Redesigning a minibinder against a DUF1330 protein

A tyrosine on a strand, with a lysine and an arginine nearby and an acidic helix alongside, marks the site on this target, a DUF1330 domain-containing protein from a Chloroflexota bacterium. The binder is a helical minibinder of 92 residues. All structures and outcomes here are model predictions, not experimental results.

Target sequence: MRASSDSSLISIPPCHHYRRTEPVCALEVELSAYLIVIDTEVSGPDVLSDFAERMTAATLEYGGKYLVRGGDIDVLGGDVSPQRVTVVEFGDADQARALLKSDVFAELSKVRNTAARGNTMIVEGV

Starting binder: METLAEELRRRIARGWGRSAVLLDRPVSPGLRRELRELVELGNALAQRFIRLKRAGALDRRGPNPRESLEQFRRDLDEFEARVERAAREAAR

Co-folded model of the target and the binder:
């Protein structure tokens, strides 16, 4: 029976037990920001396991949500031939910049740079 | 002293990150399918973790509006076990 545990998660609607007296979410939405990492060369995958753990933990701590991580890539044109693409969504650009300015990110970037090459960028969404 | 939130974040990050790194290795098609499933499961666990944290379920004083912490911990245990098996297979 695939539905019973999932239906218990749905049985607590936010409006019934969530005492909202005004519609706040539409007026306070910040534009999302996206950290995009395009790895064109990964030369040391075996040494990256501890890095991956630490980077993932830091990303989550700063409010990042992974949207793309290690999925198959279908290159439709252009000169870029990426081996791996990572996309992380943040609630706003300030959150993404806070991660990028952190000491932990600086340390982890040095480790990554010994084992991978690519481009890293922040892009604001709509 | 590590809080519950810090523990759960670290454990998700370890298994999820390890699965993603293993996809860079030359592994069998079956193992590759398992690793991709594990990356997807890691993402789902991370989203459940964020929801639990937002609801205050990790602070012992908050409500648990969407899912039980106990079920989340069991699912995380299973995820970690699957990642460990996949990692051992990839090492052969």
């Amino acid at each position: 029976m695939r539905a019973s545990s999932d239906s218990s998660l749905i049985s607590i609607p936010p409006c019934h037990h969530y005492r909202r007296t005004e519609p706040v979410c539409a007026l306070e939405v910040e534009l999302s920001a996206y950290l995009i990492v395009i790895d064109t060369e990964v030369s040391g995958p075996d040494v990256l396991s501890d890095f991956a753990e630490r980077m993932t933990a830091a990303t989550l701590e700063y409010g990042g949500k992974y949207l793309v991580r290690g999925g198959d890539i279908d290159v439709l044109g252009g000169d870029v031939s990426p081996q791996r693409v990572t996309v992380v969504e943040f609630g706003d650009a300030d959150q993404a910049r806070a991660l990028l300015k952190s000491d932990v990110f600086a340390e982890l970037s040095k480790v990554r740079n010994t084992a991978a090459r690519g481009n890293t960028m922040i892009v604001e969404g709509v | 002293m590590e809080t519950l939130a810090e523990e759960l974040r670290r454990r998700i990050a370890r298994g999820w990150g390890r699965s993603a790194v293993l996809l860079d290795r030359p592994v069998s098609p079956g193992l590759r399918r398992e690793l991709r499933e594990l990356v997807e499961l890691g993402n789902a666990l991370a989203q459940r973790f964020i929801r639990l944290k937002r609801a205050g379920a990790l602070d012992r004083r908050g409500p648990n509006p969407r899912e039980s912490l106990e079920q989340f911990r069991r699912d995380l245990d299973e995820f970690e076990a699957r990642v460990e098996r996949a990692a051992r297979e990839a090492a052969r």

In the starting design, the binder's first helix lies against the target helix that runs through E53, T56, A57, L60 and E61, and binder W16 reaches target Y66 and R69. The second helix meets target K65, R69 and the region from G70 to D72. Each mutant is made from the current lead, the best design so far, and compared with it. Substitutions are always in the binder.

Mutant 1. The model suggests that A20T with R32T lowers affinity for the target. In the lead, A20 rests against target R69 and R32 forms a salt bridge with target D72. Threonine adds a branch at the first position and removes the charge at the second. Either could be costly, but the mutant cannot be placed reliably enough to tell. The starting design stays.

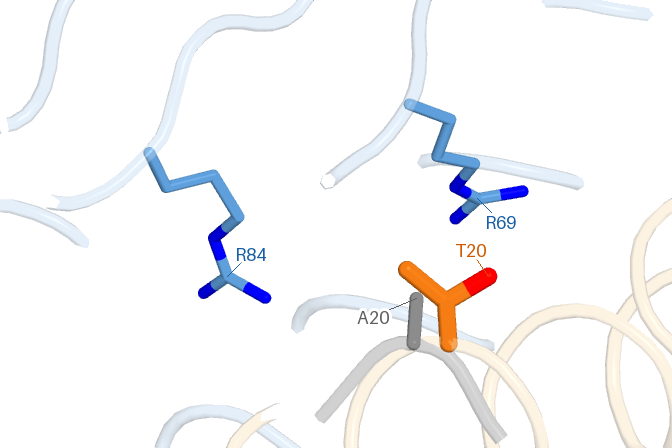
A20T beside target R69 and R84, with the old side chain gray, the new one orange and target residues blue. Dashes in these pictures mark polar contacts in a single prediction; the description keeps to bonds found in a majority of the models.

Mutant 2. For G17M with E67D, predicted binding is much lower. G17, on the first helix, just grazes target A52, T56 and R69, while E67, on the third, makes no lasting contact. The mutant's position is uncertain, though a methionine may need more room than the glycine leaves.

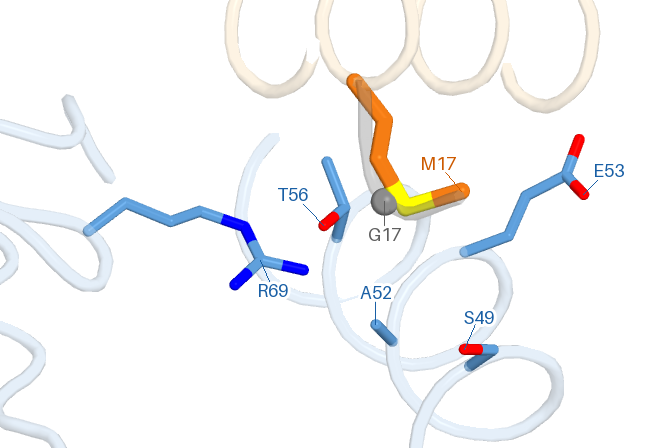
G17M with target S49, A52, E53, T56 and R69.

Mutant 3. R9L, K53R and N64E together leave the binder's modelled hold on the target tighter. R9 lies against target A57, L60 and E61, and leucine keeps the contacts with L60 and E61, plausibly offering a better nonpolar partner for L60. Binder positions 53 and 64 stay clear of the target, while binder R36 gains packing against target D72. No single substitution can take the credit, and all three carry forward in the new lead.

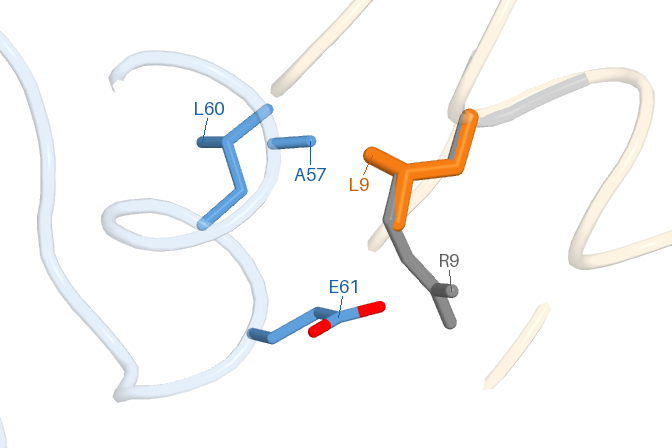
R9L near target A57, L60 and E61, with the old binder laid onto the new pose.

Mutant 4. The model suggests that L9M, R25E and R36Y reduce affinity. Methionine preserves the contacts with target L60 and E61, but E25 gives up a faint touch on target P45 and D46, and Y36 loses the salt bridge to target D72. The binder shifts, gaining a hydrogen bond from N43 to the backbone of target Y66 while V21 and D24 lose packing. Removing positive charge near target aspartates may contribute, and the lead is unchanged.

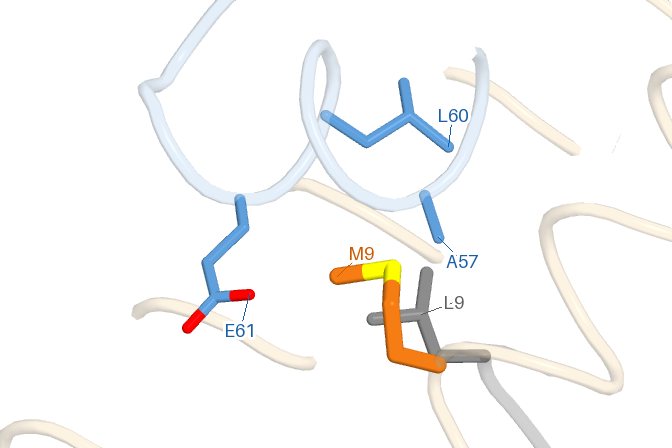
L9M with target A57, L60 and E61.

Mutant 5. For A13L, N43I and Q47F, computed binding is far lower. A13 nestles against target E53, T56 and A57, while N43 and Q47 on the second helix brush target Y66 and K65, respectively. No dependable arrangement emerges. Leucine may crowd the target helix, and the other substitutions remove amides capable of hydrogen bonding.

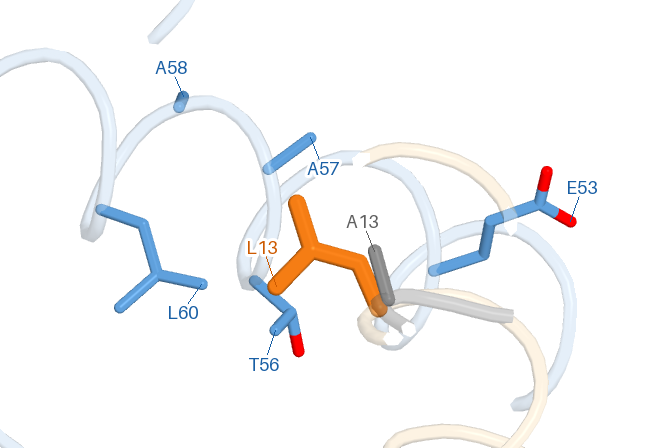
A13L near target E53, T56, A57, A58 and L60, with the mutant laid onto the earlier design's pose.

Mutant 6. L9F, R36V and R53H leave the predicted hold much looser. Phenylalanine puts a rigid ring where leucine meets target L60 and E61, and valine cannot reproduce the salt bridge from R36 to target D72. Binder R53 has no stable contact to lose. With the mutant's placement unclear, these effects cannot be separated.

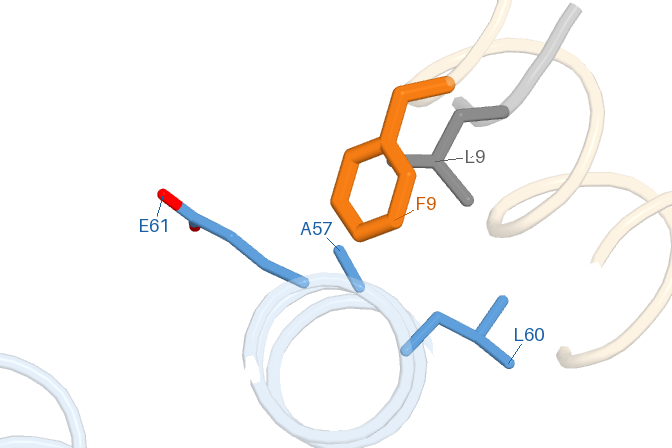
L9F with target A57, L60 and E61.

Mutant 7. The model suggests that V21I with A46F sharply lowers affinity. V21 sits against target L48 and S49, and A46 against target L60. Both substitutions enlarge side chains that already reach the target, so crowding is a reasonable guess, although the model settles on no clear complex.

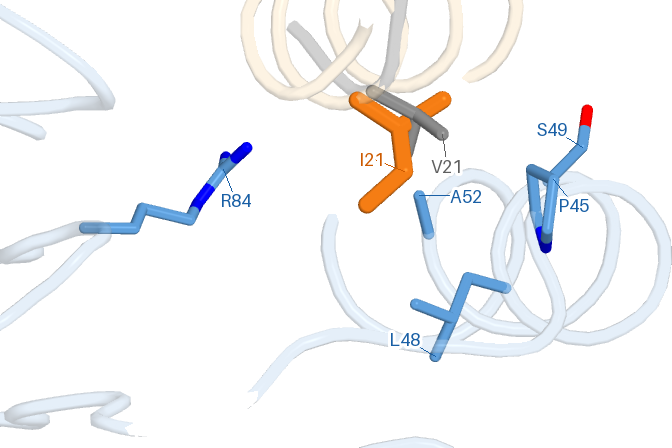
V21I with target P45, L48, S49, A52 and R84.

Mutant 8. For L9Y with D24S, expected binding is much lower. Tyrosine brings another ring to the spot beside target L60 and E61. D24, late in the first helix, touches target V42 and pairs with target R84, a salt bridge that neutral serine cannot make. The new contacts are unresolved, so either change could be responsible.

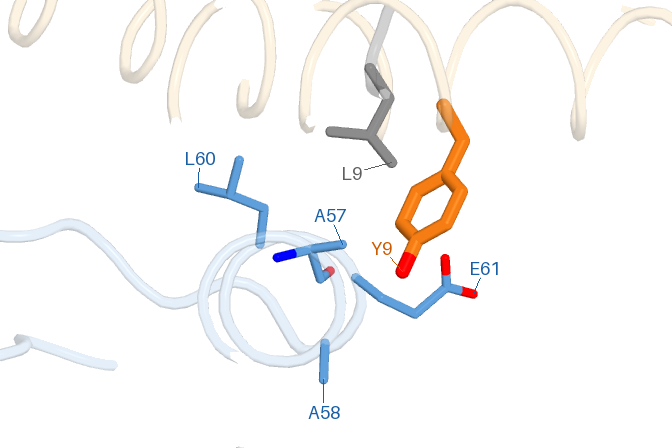
L9Y with target A57, A58, L60 and E61.

Mutant 9. G17A with R54E leaves the modelled hold far looser. The added methyl group meets target A52 and E53, but the binder moves, and its V21, D24 and R36 lose packing against target L48, V42 and D72, respectively. Position 54 makes no contact before or after. Together with G17M, this suggests little spare room at position 17, though the charge reversal may also matter.

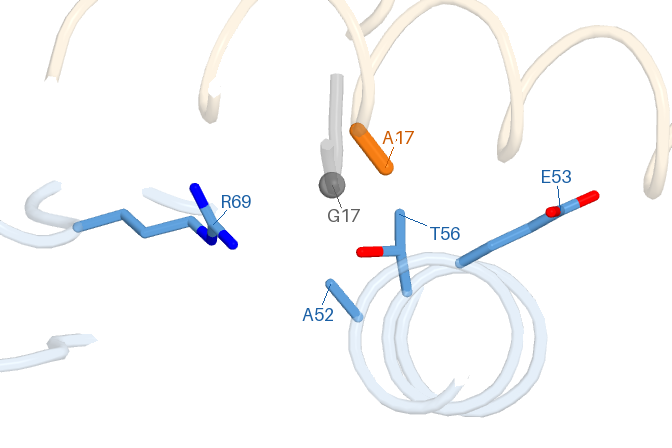
G17A with target A52, E53, T56 and R69.

Mutant 10. The model suggests that A13E with I50V leaves affinity much lower. Glutamate puts a longer, negative side chain where alanine meets target T56, A57 and the likewise negative E53. I50 has no steady partner on the target. Crowding and repulsion are both plausible, but no trustworthy pose confirms them.

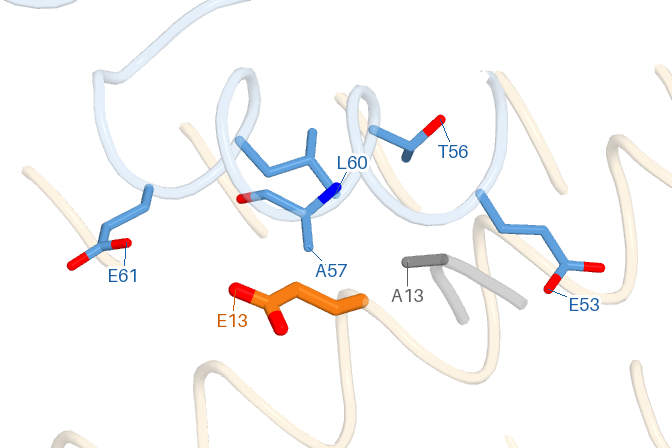
A13E with target E53, T56, A57, L60 and E61.

Mutant 11. For A13G with R51I, predicted binding drops steeply. R51 makes no lasting contact, whereas glycine removes the methyl group that rests on target E53, T56 and A57, and it also tends to destabilize helices. The mutant's placement is uncertain, but excess bulk cannot explain this result at position 13.

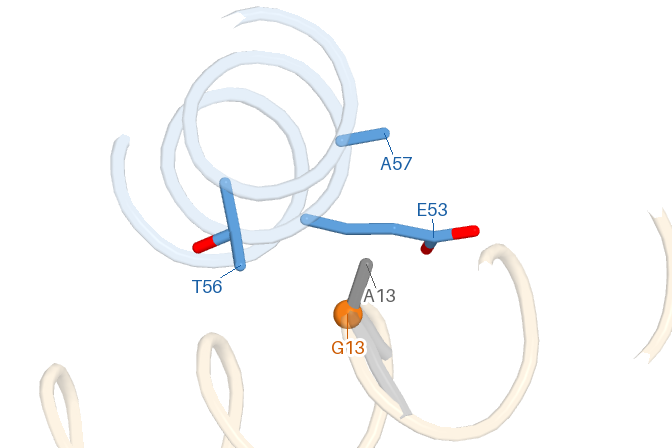
A13G near target E53, T56 and A57, with the mutant laid onto the earlier design's pose.

Mutant 12. A13K, R18A and R54Q leave the computed hold much looser. R18 only skims target S49, and binder R54 stays clear. Lysine could in principle pair with target E53, yet no convincing complex forms. Larger, smaller and charged replacements for A13 have all fared badly, suggesting a close fit for alanine, although each came with other substitutions.

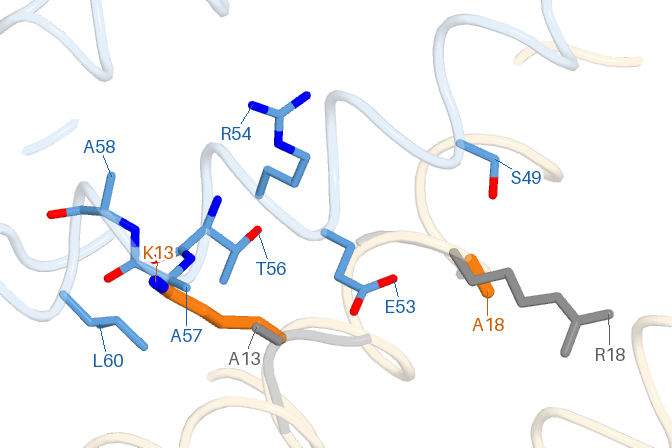
A13K and R18A near target S49, E53, R54, T56, A57, A58 and L60, with the mutant laid onto the earlier design's pose.

Mutant 13. The model suggests that I50N with R54K greatly reduces affinity. Position 50, previously out of contact, now hydrogen bonds to the backbone of target L60, and binder N43 bonds to the backbone of target Y66. K54 remains clear. However, the binder shifts, and its V21, D24 and R36 lose packing. The new hydrogen bonds apparently do not make up for what is lost.

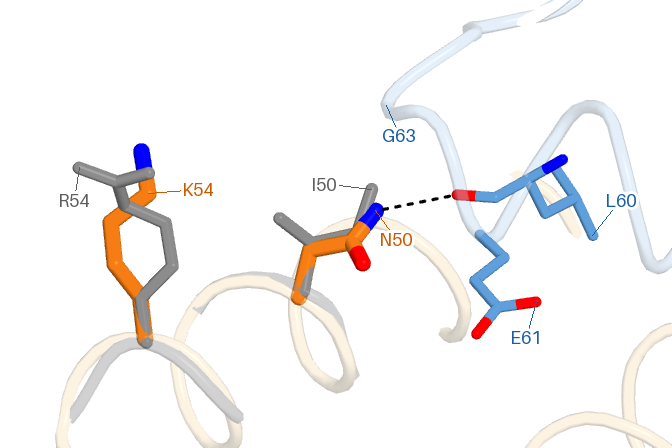
I50N and R54K near target L60, E61 and G63, with the old binder laid onto the new pose.

Mutant 14. For L9F, D24V and A46Q, modelled binding is far lower. Phenylalanine and glutamine add bulk at positions that both meet target L60, and valine removes the charge that pairs with target R84. The pose is too uncertain to assign a cause, and mutant 3 remains the current lead.

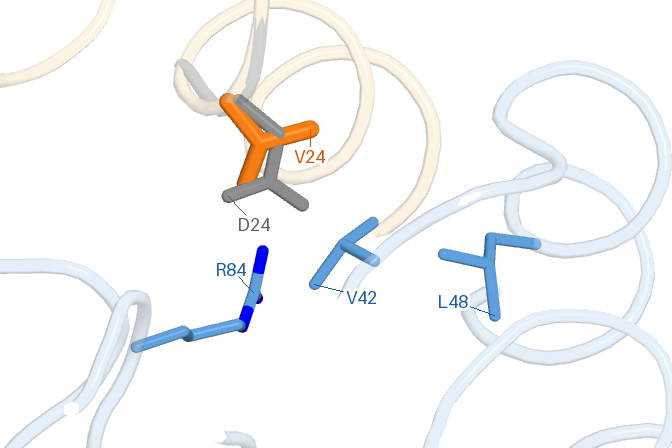
D24V near target V42, L48 and R84, with the mutant laid onto the earlier design's pose.

Mutant 15. L9R, R25A and R54E leave the predicted hold looser. The restored arginine touches target L60 and E61 just as leucine does, A25 loses a marginal contact with target P45 and D46, and E54 touches nothing. The result is consistent with a preference for leucine at position 9, but the contacts do little to explain it.

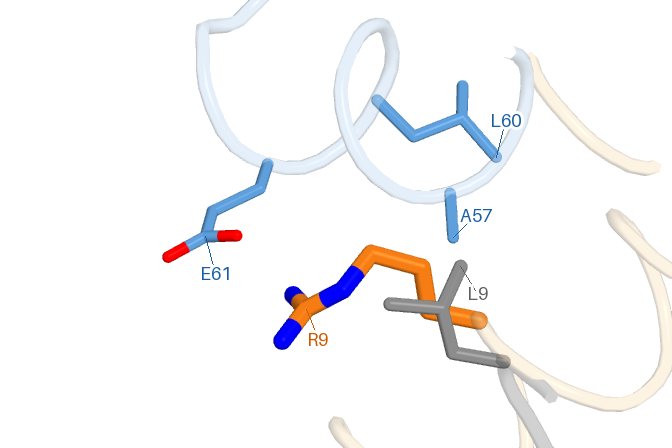
L9R with target A57, L60 and E61.

Mutant 16. The model suggests that W16L with I50L raises affinity greatly. W16 spans target T56, L60, Y66 and R69, whereas leucine keeps only the nonpolar L60 and aromatic Y66. L50 reaches target E61, which isoleucine does not. The binder settles differently: N43 meets target K65 and hydrogen bonds to the Y66 backbone, and D24 meets target G70. In exchange, binder L9, V21 and D24 leave target L60, L48 and V42, respectively. The smaller residue at 16 may let the second helix seat better, though neither substitution is tested alone. Both carry forward in the new lead.

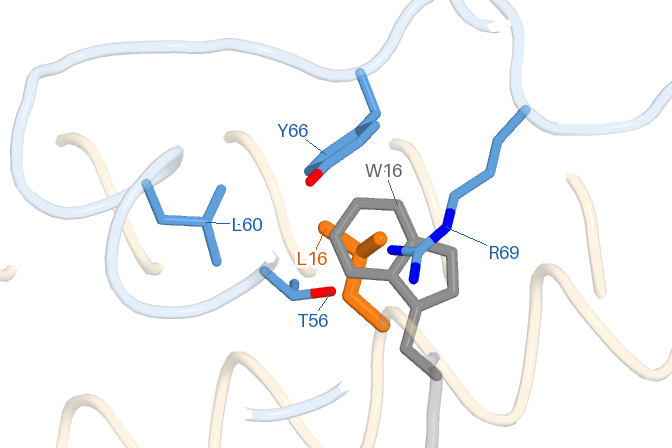
W16L with target T56, L60, Y66 and R69.

Mutant 17. For G15A with Q47E, computed binding is much lower. In the current lead, Q47 hydrogen bonds to the backbone of target G63 and lies against target K65. Glutamate loses both contacts, and position 15 has none either way. Binder L9 and L16 regain some packing and D24 pairs again with target R84, but L9 leaves target A57 and L50 leaves target E61. Glutamate lacks the amide hydrogen bond donor of glutamine, a likely reason for the loss.

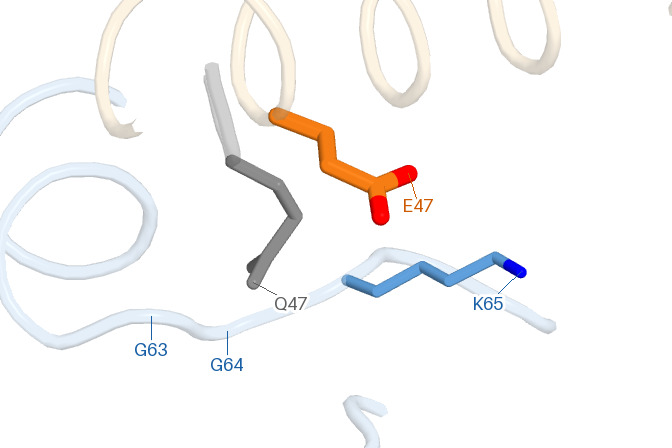
Q47E with target G63, G64 and K65.

Mutant 18. A5R with Q47E leaves the expected hold far looser. Position 5 stays out of contact. E47 again lacks the bond to target G63 and only grazes target K65, despite their opposite charges, while binder R53 loses packing against target E61. Similar results with different companion substitutions point toward Q47E as the cause, and the lead stands.

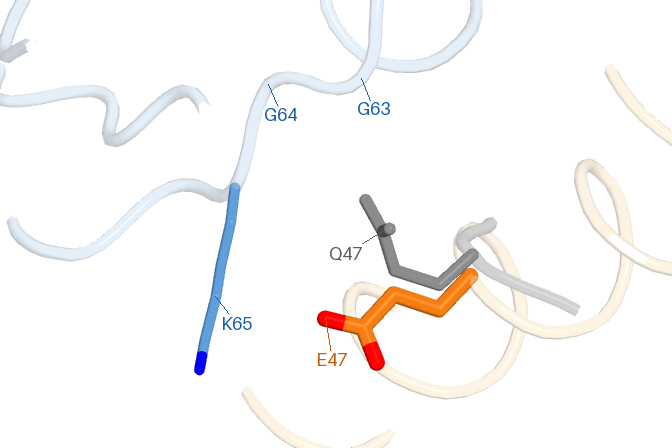
Q47E beside target G63, G64 and K65.

The best design overall is mutant 16, which carries R9L, W16L, I50L, K53R and N64E. It is predicted to bind much better than the starting design, and the model is confident of its interface.

Final binder: METLAEELLRRIARGLGRSAVLLDRPVSPGLRRELRELVELGNALAQRFLRLRRAGALDRRGPEPRESLEQFRRDLDEFEARVERAAREAAR

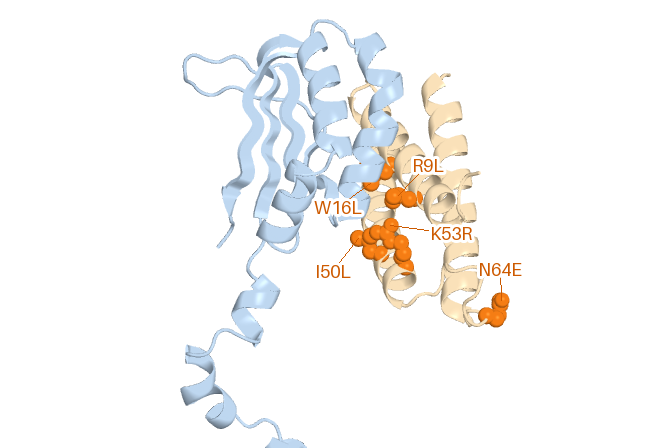
The final complex, with the target pale blue, the binder pale orange and side chains that differ from the start as orange spheres.

The predictions favor a binder whose first helix fits closely along the target helix. That means leucine at 9 against target A57 and E61, alanine at 13 against T56 and A57, and leucine at 16 against L60 and Y66. Binder R14 forms a salt bridge with target E53, A20 rests on target R69, D24 meets target G70, and position 17 appears best left as glycine.

On the second helix, the predictions favor neutral amides at 43 and 47, which hydrogen bond to the backbone of target Y66 and G63 and flank K65. A small alanine at 46 suits target L60, while leucine at 50 and a salt-bridging arginine at 53 engage target E61. They disfavor rings at 9, replacing A13, extra bulk at 17 or 46, and a negative charge at 47. Because every mutant combines substitutions, these preferences are inferences, and they rest more on how the whole binder seats than on any one added contact.